Mutations in a minibinder against a bacterial thiol:disulfide interchange protein

The starting design is a 78-residue minibinder that lays its first and third helices against a mostly helical face of a bacterial thiol:disulfide interchange protein. All structures and effects on binding described here are computed predictions, not laboratory measurements.

Target sequence: MKSLINVVRPWVAMACGLVLSASFTLQAASFEEGKDYVTVTGISEAQKPILREFFSYNCPHCYKQEPFVASTVKLLGKNVAFERTPVGVGRPAWELSQLAYYVAQKLNMTKQVHEAIFKQIHEKGEQFTRPEQVKAFFVAQGAKADDVDAAMNSVDAKFSMMNYDSQAELAGIKGVPSLLVNGRYLVTSQVHTPEELAELVKYLAAK

Starting design: QKKYTKEELFQQRQAVQKAFKALKKDPKNKDKKAKFIKLLKAFKKDSGVDDDDGSLSQYIQARFLREFEELYRDLMSQ

A model of the two together, with the target as the first chain:
């Protein structure tokens, strides 16, 4: 007498399973387009996944944000590449800081000088106003004068400056610092910790 | 009257840059010189740099134009 009860119970359990599928949709994604990021036409990235920071050494908020970005990049580890693009935005001192960024990259000195350039500008009040000051800075950091001259005056330096500006224009940034993931997702969230930003970047990197 | 997008002007800048690289490898080549000059003139016209509106886009176009003119002058002075 009791076998019919057993058959009906499994059949009822299968119907309840469909209700559980509906409840999963109530767990909408933790990040929302238009709130945490916007999709832009963007730029072509040679490597993905990648996080790109648009910045200037002359930007006070960029300087203040340096430890936050560094912690975020450390949390991303090898899973997401990290690159910077310096912006000039029609300001002669910012354009000279773009050149300083290029020279640091070209001479493989970025790790040595990145913080020092920020500190010279924001703690010592000594922004670059002439090309000779950029050269003097790198020579004081131990670079050979001829190597600095070759980098600063190269055709590659001019092409790099124009590429930096093109990246900023195509990314559609409104100011610096700005963060762009995979050349397409511009971060707009007011995140409070490097952990929160790293989770957003990982989410955008996987899209 | 034709307005070019930032993406279209970027493609023109890439073409000018490619033509300059080719000319730099062979500076006395009249065909490469003519191609570079033609592309640069087209970019100047299409960018609307003479109608400067103070925007970031116009700043970028004006900067690129000045840099290419300087690059050409320097190359031809060798």
């Amino acid at each position: 007498m009791k076998s019919l009860i057993n058959v009906v119970r499994p059949w009822v359990a299968m119907a309840c399973g469909l209700v559980l599928s509906a409840s999963f949709t109530l767990q909408a994604a933790s990040f929302e387009e238009g709130k945490d990021y916007v999709t832009v036409t963007g730029i072509s990235e040679a490597q993905k996944p990648i996080l790109r920071e648009f910045f200037s050494y002359n930007c006070p908020h960029c300087y203040k944000q340096e430890p936050f970005v560094a912690s975020t990049v450390k949390l991303l580890g090898k899973n997401v590449a990290f690159e910077r693009t310096p912006v000039g935005v029609g300001r002669p001192a910012w354009e000279l800081s773009q050149l300083a960024y290029y020279v640091a990259q070209k001479l493989n000195m970025t790790k040595q000088v990145h913080e020092a350039i920020f500190k010279q500008i924001h703690e010592k009040g000594e922004q670059f106003t002439r090309p000779e000051q950029v050269k003097a800075f790198f020579v004081a950091q131990g670079a050979k004068a001829d190597d600095v001259d070759a980098a600063m005056n190269s055709v590659d330096a001019k092409f790099s400056m124009m590429n930096y500006d093109s990246q900023a224009e195509l990314a559609g940034i409104k100011g610096v610092p700005s963060l762009l993931v995979n050349g397409r997702y511009l971060v707009t969230s007011q995140v409070h910790t490097p952990e929160e930003l790293a989770e957003l970047v990982k989410y955008l990197a996987a899209k | 009257q034709k307005k070019y997008t930032k993406e279209e002007l970027f493609q023109q800048r890439q073409a000018v840059q490619k033509a300059f690289k080719a000319l730099k490898k062979d500076p006395k080549n009249k065909d490469k010189k003519a191609k570079f000059i033609k592309l640069l003139k087209a970019f100047k016209k299409d960018s609307g740099v003479d109608d400067d509106d103070g925007s970031l886009s116009q700043y970028i176009q004006a900067r690129f134009l000045r840099e290419f003119e300087e690059l050409y002058r320097d190359l031809m002075s060798q």

Nonpolar binder side chains cover the target's Val155, Phe159, Met162 and Leu170, while charged ones pair with its Lys158, Asp165 and Glu169. Each mutant is made from, and compared with, the best binder so far, called the parent sequence.

1. The first mutation is glutamine 17 to isoleucine, at a helix 1 site resting on the target's Phe159. It is predicted to weaken binding. Ile17 touches the same ring, so that contact does not explain the loss; a β-branched side chain may suit this helical site poorly.

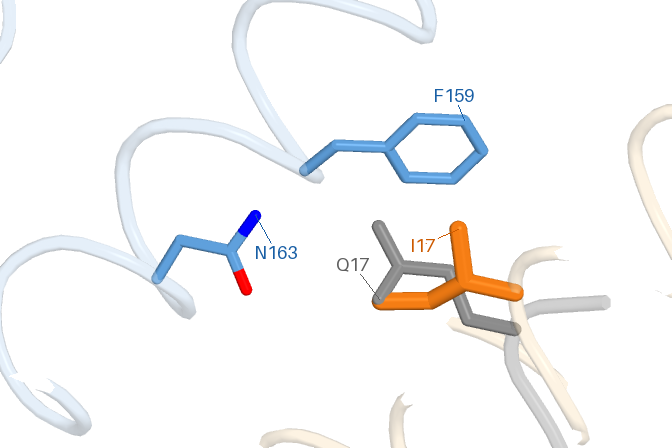
Glutamine 17 to isoleucine near the target's Phe159 and Asn163, with the old side chain gray, the new one orange and target residues blue. Only one of the repeated predictions is pictured each time, with dashes for its possible hydrogen bonds; the text goes by what most predictions agree on, which may be fewer bonds.

2. Arginine 63 to methionine replaces a helix 3 residue that touches the target's Glu95, hydrogen-bonds to its Gln98 and forms a salt bridge with its Asp165. This is predicted to destabilize the complex severely, and the mutant cannot be placed reliably. The acidic patch probably needs the positive charge that methionine lacks.

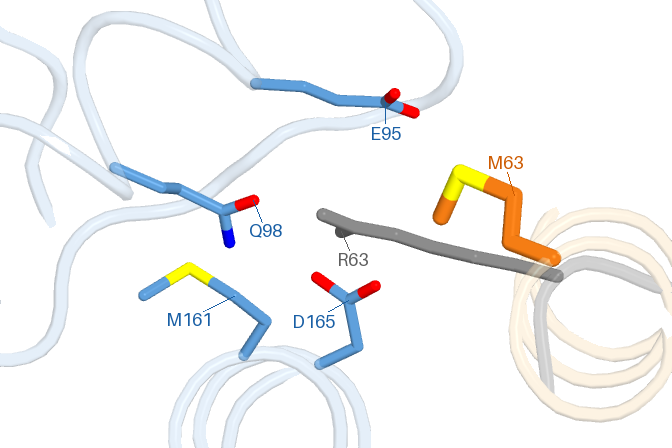
Arginine 63 to methionine, overlaid on the parent's pose, with the target's Glu95, Gln98, Met161 and Asp165.

3. In helix 1, lysine 6 to methionine alters a residue that lies against the target's Glu169 and Leu170 and hydrogen-bonds to the Glu169 backbone. The mutant scores below the parent sequence. Met6 still touches Glu169, but the hydrogen bond and the Leu170 contact are gone, which likely accounts for the drop.

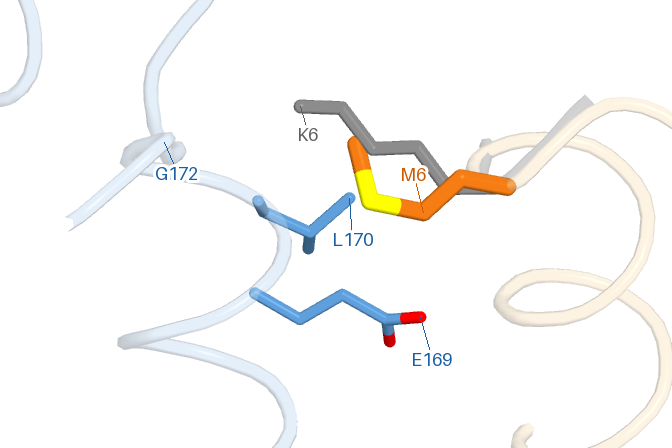
Lysine 6 to methionine beside the target's Glu169, Leu170 and Gly172.

4. Phenylalanine 68 to methionine changes a helix 3 residue seated on the target's Phe159 and Met162. It is predicted to boost binding greatly, and the mutant becomes the parent sequence. Met68 contacts Phe159, while the binder's Arg63 loses its hydrogen bond to the target's Gln98. These contacts do not explain the gain, though a flexible side chain may let the helices settle better than a rigid ring does.

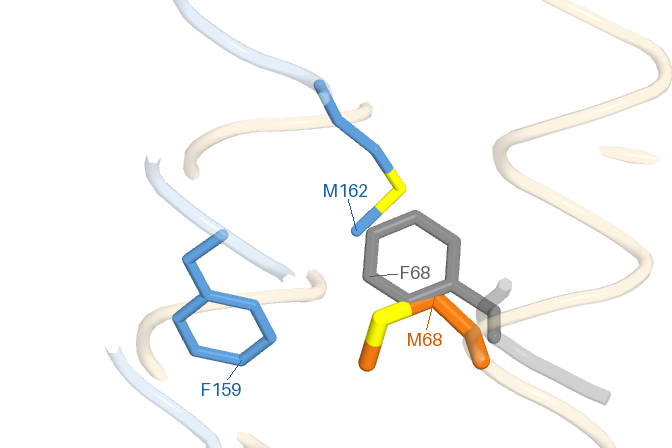
Phenylalanine 68 to methionine with the target's Phe159 and Met162.

5. This mutant combines glutamine 17 to methionine, lysine 21 to leucine, tyrosine 59 to lysine and glutamate 69 to aspartate. In the parent, Gln17 and Lys21 touch the target's Phe159, and Gln17 hydrogen-bonds to its Asn163. On helix 3, Tyr59 covers the target's loop residues Val89 and Gly90 and hydrogen-bonds to its Glu95; Glu69 makes no lasting contact. The mutant is a better predicted binder, and all four mutations are carried forward. Met17 and Leu21 meet Phe159, and Lys59 meets Val89. The binder's Ile60 and Arg63 also reach Val89 as its Leu56 draws away, and Arg63 trades a salt bridge to Glu95 for its earlier bond to the target's Gln98. More nonpolar cover for Phe159 may help, but no single mutation can be credited.

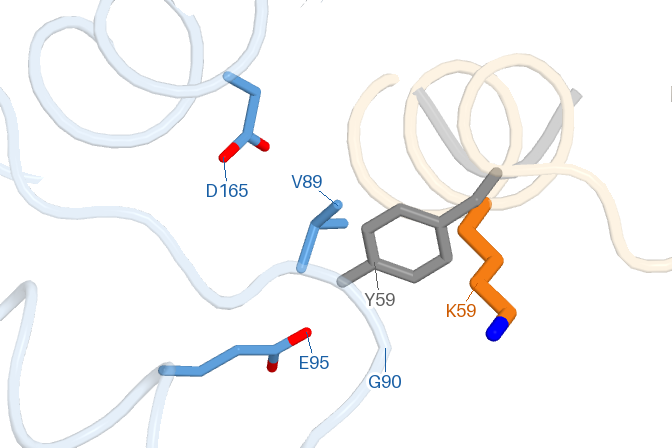
Tyrosine 59 to lysine near the target's Val89, Gly90, Glu95 and Asp165.

6. Phenylalanine 10 to alanine, phenylalanine 20 to tyrosine and lysine 24 to glutamine, all in helix 1, accompany lysine 59 to leucine. Phe10 touches the target's Ser166 and Leu170, Phe20 its Val155 and Phe159, Lys24 its Val155, and Lys59 its Val89. Predicted binding is about the same, so the parent stays. Ala10 loses Ser166, Tyr20 keeps both partners, Gln24 only grazes Val155, and Leu59 adds the target's Gly90. The effects may be small or may cancel.

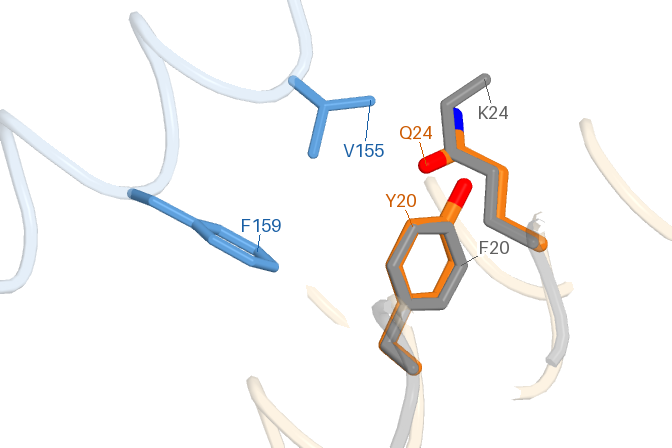
Phenylalanine 20 to tyrosine and lysine 24 to glutamine with the target's Val155 and Phe159.

7. Lysine 59 to leucine is made alone, at the contact with the target's Val89. The mutant scores about level with the parent. Leu59 touches Val89 and neighboring Gly90, suggesting that this site does not need a positive charge.

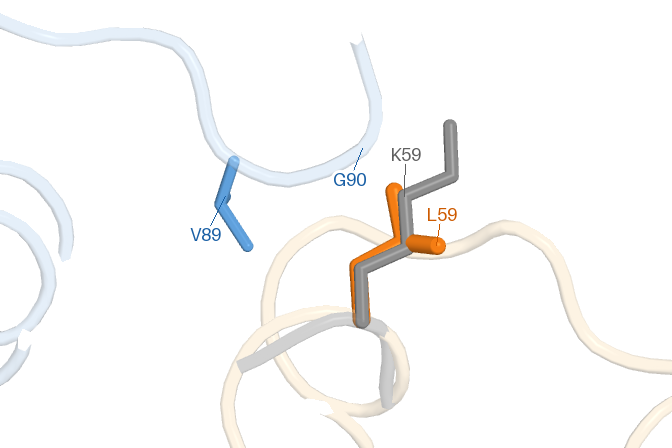
Lysine 59 to leucine beside the target's Val89 and Gly90.

8. Phenylalanine 10 to alanine is joined by leucine 56 to phenylalanine, glutamine 58 to asparagine and tyrosine 72 to phenylalanine in helix 3. Phe10 sits on the target's Ser166 and Leu170, Leu56 brushes its Val89 and Glu169, and the other two lack stable contacts. The complex is predicted to be about as stable as before. Ala10 keeps only Leu170, and Asn58 and Phe72 stay unengaged. Phe56 settles against the target's Val89, Ala168 and Glu169, with no evident net benefit.

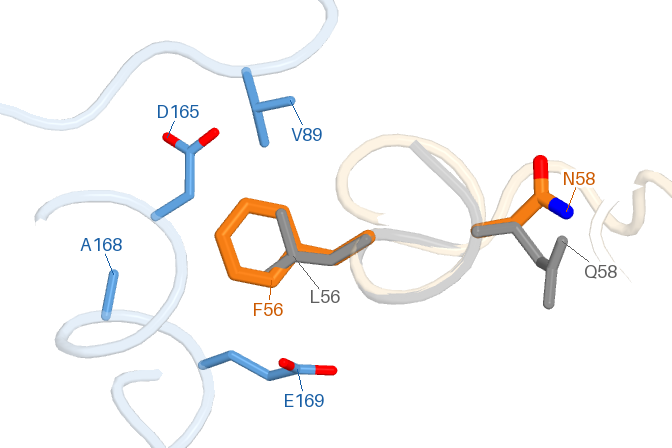
Leucine 56 to phenylalanine and glutamine 58 to asparagine with the target's Val89, Asp165, Ala168 and Glu169.

9. On its own, phenylalanine 10 to alanine removes the ring from the target's Ser166 and Leu170. Predicted binding hardly moves. Ala10 still reaches Leu170, and the binder's Met17 picks up the target's Met162, so the ring appears dispensable.

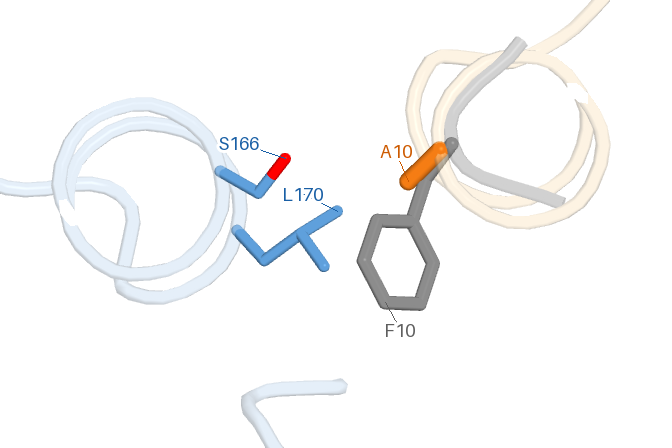
Phenylalanine 10 to alanine near the target's Ser166 and Leu170.

10. Isoleucine 60 to valine shortens a helix 3 side chain touching the target's Val89, Asp165 and Glu169. The mutant is a comparable predicted binder. Val60 loses Val89, but the binder's Leu56 now leans on Glu169 and its Gln61 hydrogen-bonds to that residue, perhaps compensating.

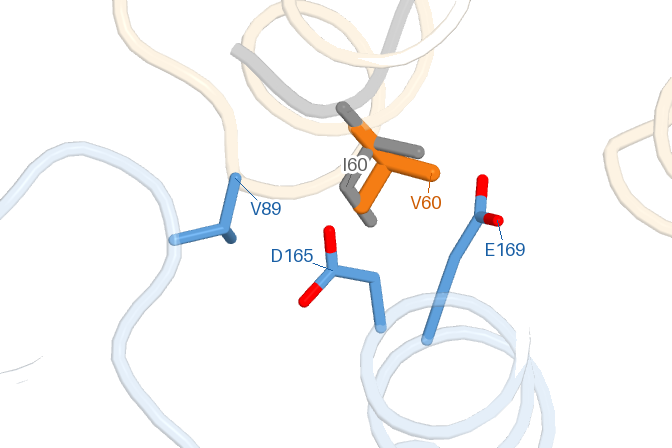
Isoleucine 60 to valine with the target's Val89, Asp165 and Glu169.

11. Leucine 56 to isoleucine reshapes a residue that skims the target's Val89 and Glu169. The mutant scores much like the parent. Ile56 only brushes Val89, probably too marginal a contact for the branching to matter.

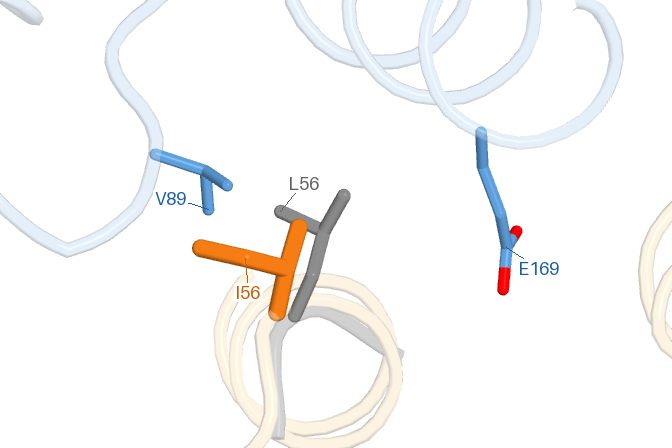
Leucine 56 to isoleucine near the target's Val89 and Glu169.

12. Phenylalanine 10 to histidine comes with lysine 24 to leucine, arginine 73 to aspartate and aspartate 74 to lysine. Phe10 contacts the target's Ser166 and Leu170, and Lys24 its Val155; the helix 3 pair has no consistent target partner. Predicted binding is essentially unchanged. His10 keeps both contacts and hydrogen-bonds to Ser166, Leu24 scarcely reaches Val155, and the binder's Met17 gains the target's Met162. An added hydrogen bond need not bring a net gain.

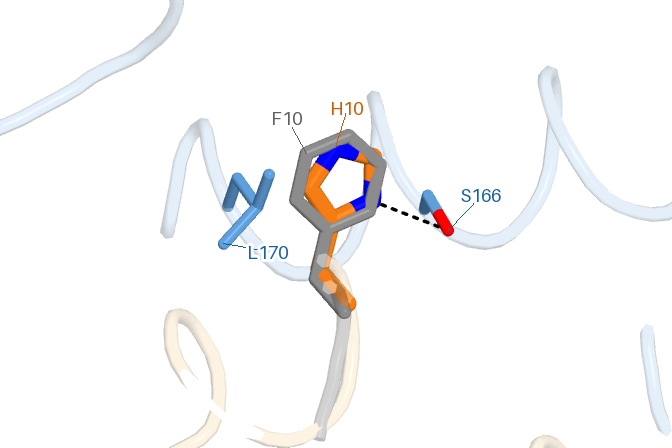
Phenylalanine 10 to histidine beside the target's Ser166 and Leu170.

13. The mutations here are phenylalanine 10 to valine, arginine 13 to phenylalanine, lysine 59 to glutamate and leucine 71 to phenylalanine. In helix 1, Phe10 touches the target's Ser166 and Leu170, while Arg13 hydrogen-bonds to Ser166 and forms a salt bridge with the target's Glu169. In helix 3, Lys59 meets the target's Val89, and Leu71 its Val155, Lys158 and Phe159. The set is predicted to diminish binding sharply, and no dependable binding geometry emerges. Losing Arg13 and adding negative charge near an acidic surface are plausible causes, though neither is isolated.

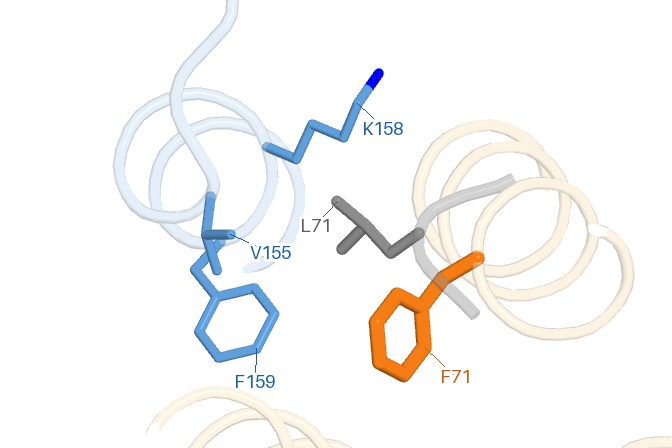
Leucine 71 to phenylalanine, overlaid on the parent's pose, with the target's Val155, Lys158 and Phe159.

14. Phenylalanine 10 to tyrosine is combined with leucine 21 to glutamate and, in helix 3, phenylalanine 64 to alanine and glutamate 70 to lysine. Phe10 touches the target's Ser166 and Leu170, Leu21 its Phe159 and Phe64 its Met162; Glu70 pairs with its Lys158. The result is a poorer predicted binder. Tyr10 keeps only Leu170, Glu21 and Ala64 retain their partners, and Lys70 merely grazes Lys158. The binder's Arg13 also loses its salt bridge to the target's Glu169, its Ile60 leaves the target's Val89, and its Met17 gains Met162. Broken charge pairs and thinner nonpolar cover may both contribute.

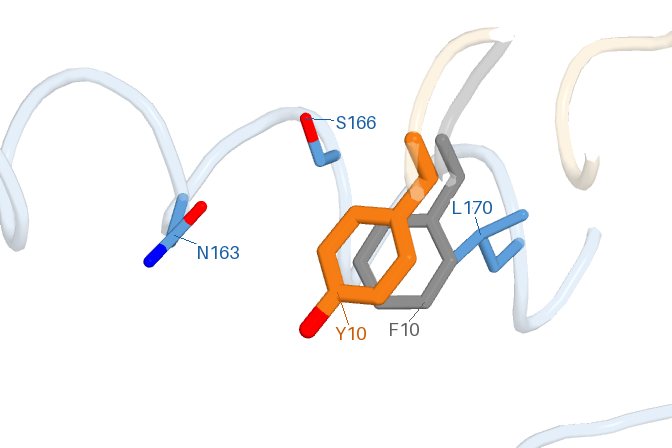
Phenylalanine 10 to tyrosine with the target's Asn163, Ser166 and Leu170.

15. This mutant carries lysine 6 to tyrosine, phenylalanine 10 to isoleucine, arginine 13 to tyrosine and, in helix 3, serine 57 to histidine. Lys6, Arg13 and Ser57 all make polar bonds to the target's Glu169, with Phe10 on its nearby Ser166 and Leu170. The mutant scores far below the parent, and its position on the target is uncertain. Dismantling the network around Glu169 is the likely cause, although the individual effects cannot be separated.

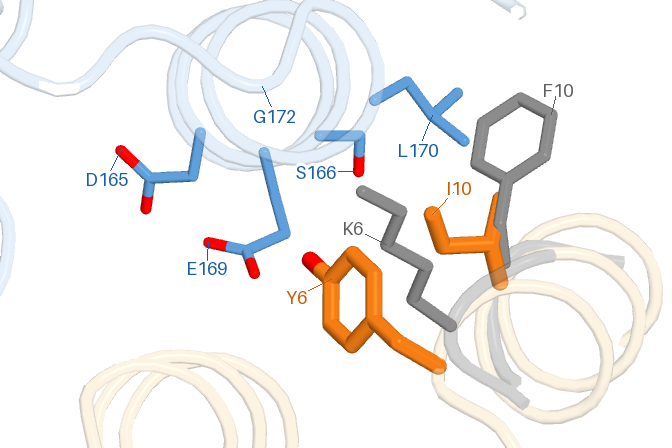
Lysine 6 to tyrosine and phenylalanine 10 to isoleucine with the target's Asp165, Ser166, Glu169, Leu170 and Gly172.

16. Lysine 24 to glutamine is made alone, where helix 1 meets the target's Val155. It is predicted to leave binding much as it is. Gln24 makes only glancing contact with Val155, which suggests that this position contributes little.

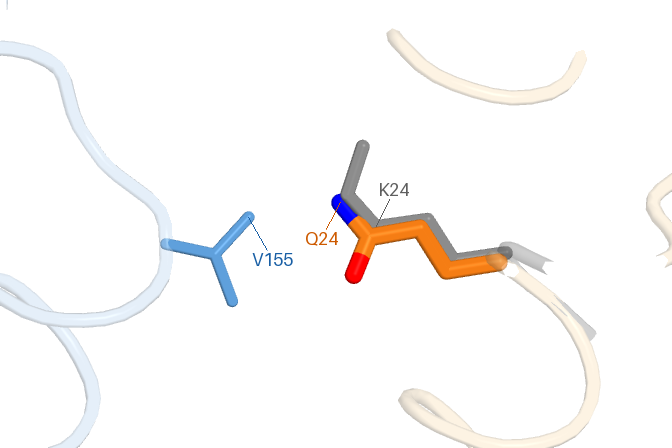
Lysine 24 to glutamine beside the target's Val155.

The best design is mutant 5, a far better predicted binder than the starting design, with a confidently modelled interface. It carries Met68 from mutant 4 together with Met17, Leu21, Lys59 and Asp69.

Final design: QKKYTKEELFQQRQAVMKAFLALKKDPKNKDKKAKFIKLLKAFKKDSGVDDDDGSLSQKIQARFLREMDELYRDLMSQ

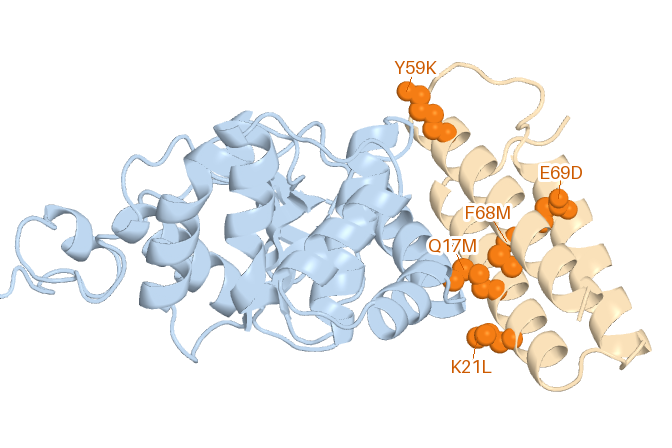
The final complex, with the target pale blue, the binder pale orange and side chains that differ from the start as orange spheres.

The predictions favor a binder that covers the target's Val155, Phe159 and Met162 with largely nonpolar side chains at positions 17, 20, 21, 64, 68 and 71. Methionine at 68 has the clearest support, whereas Met17 and Leu21 are supported only as part of a group. Around this patch they favor complementary polar groups: Arg63 for the target's Asp165, Lys6, Arg13 and Ser57 for its Glu169, and Glu67 and Glu70 for its Lys158. Binder positions 10, 24, 56, 59 and 60 tolerate the single mutations tried. The predictions disfavor isoleucine at 17, methionine at 6 and especially at 63, and combinations that remove Arg13 or reverse the charge of Glu70.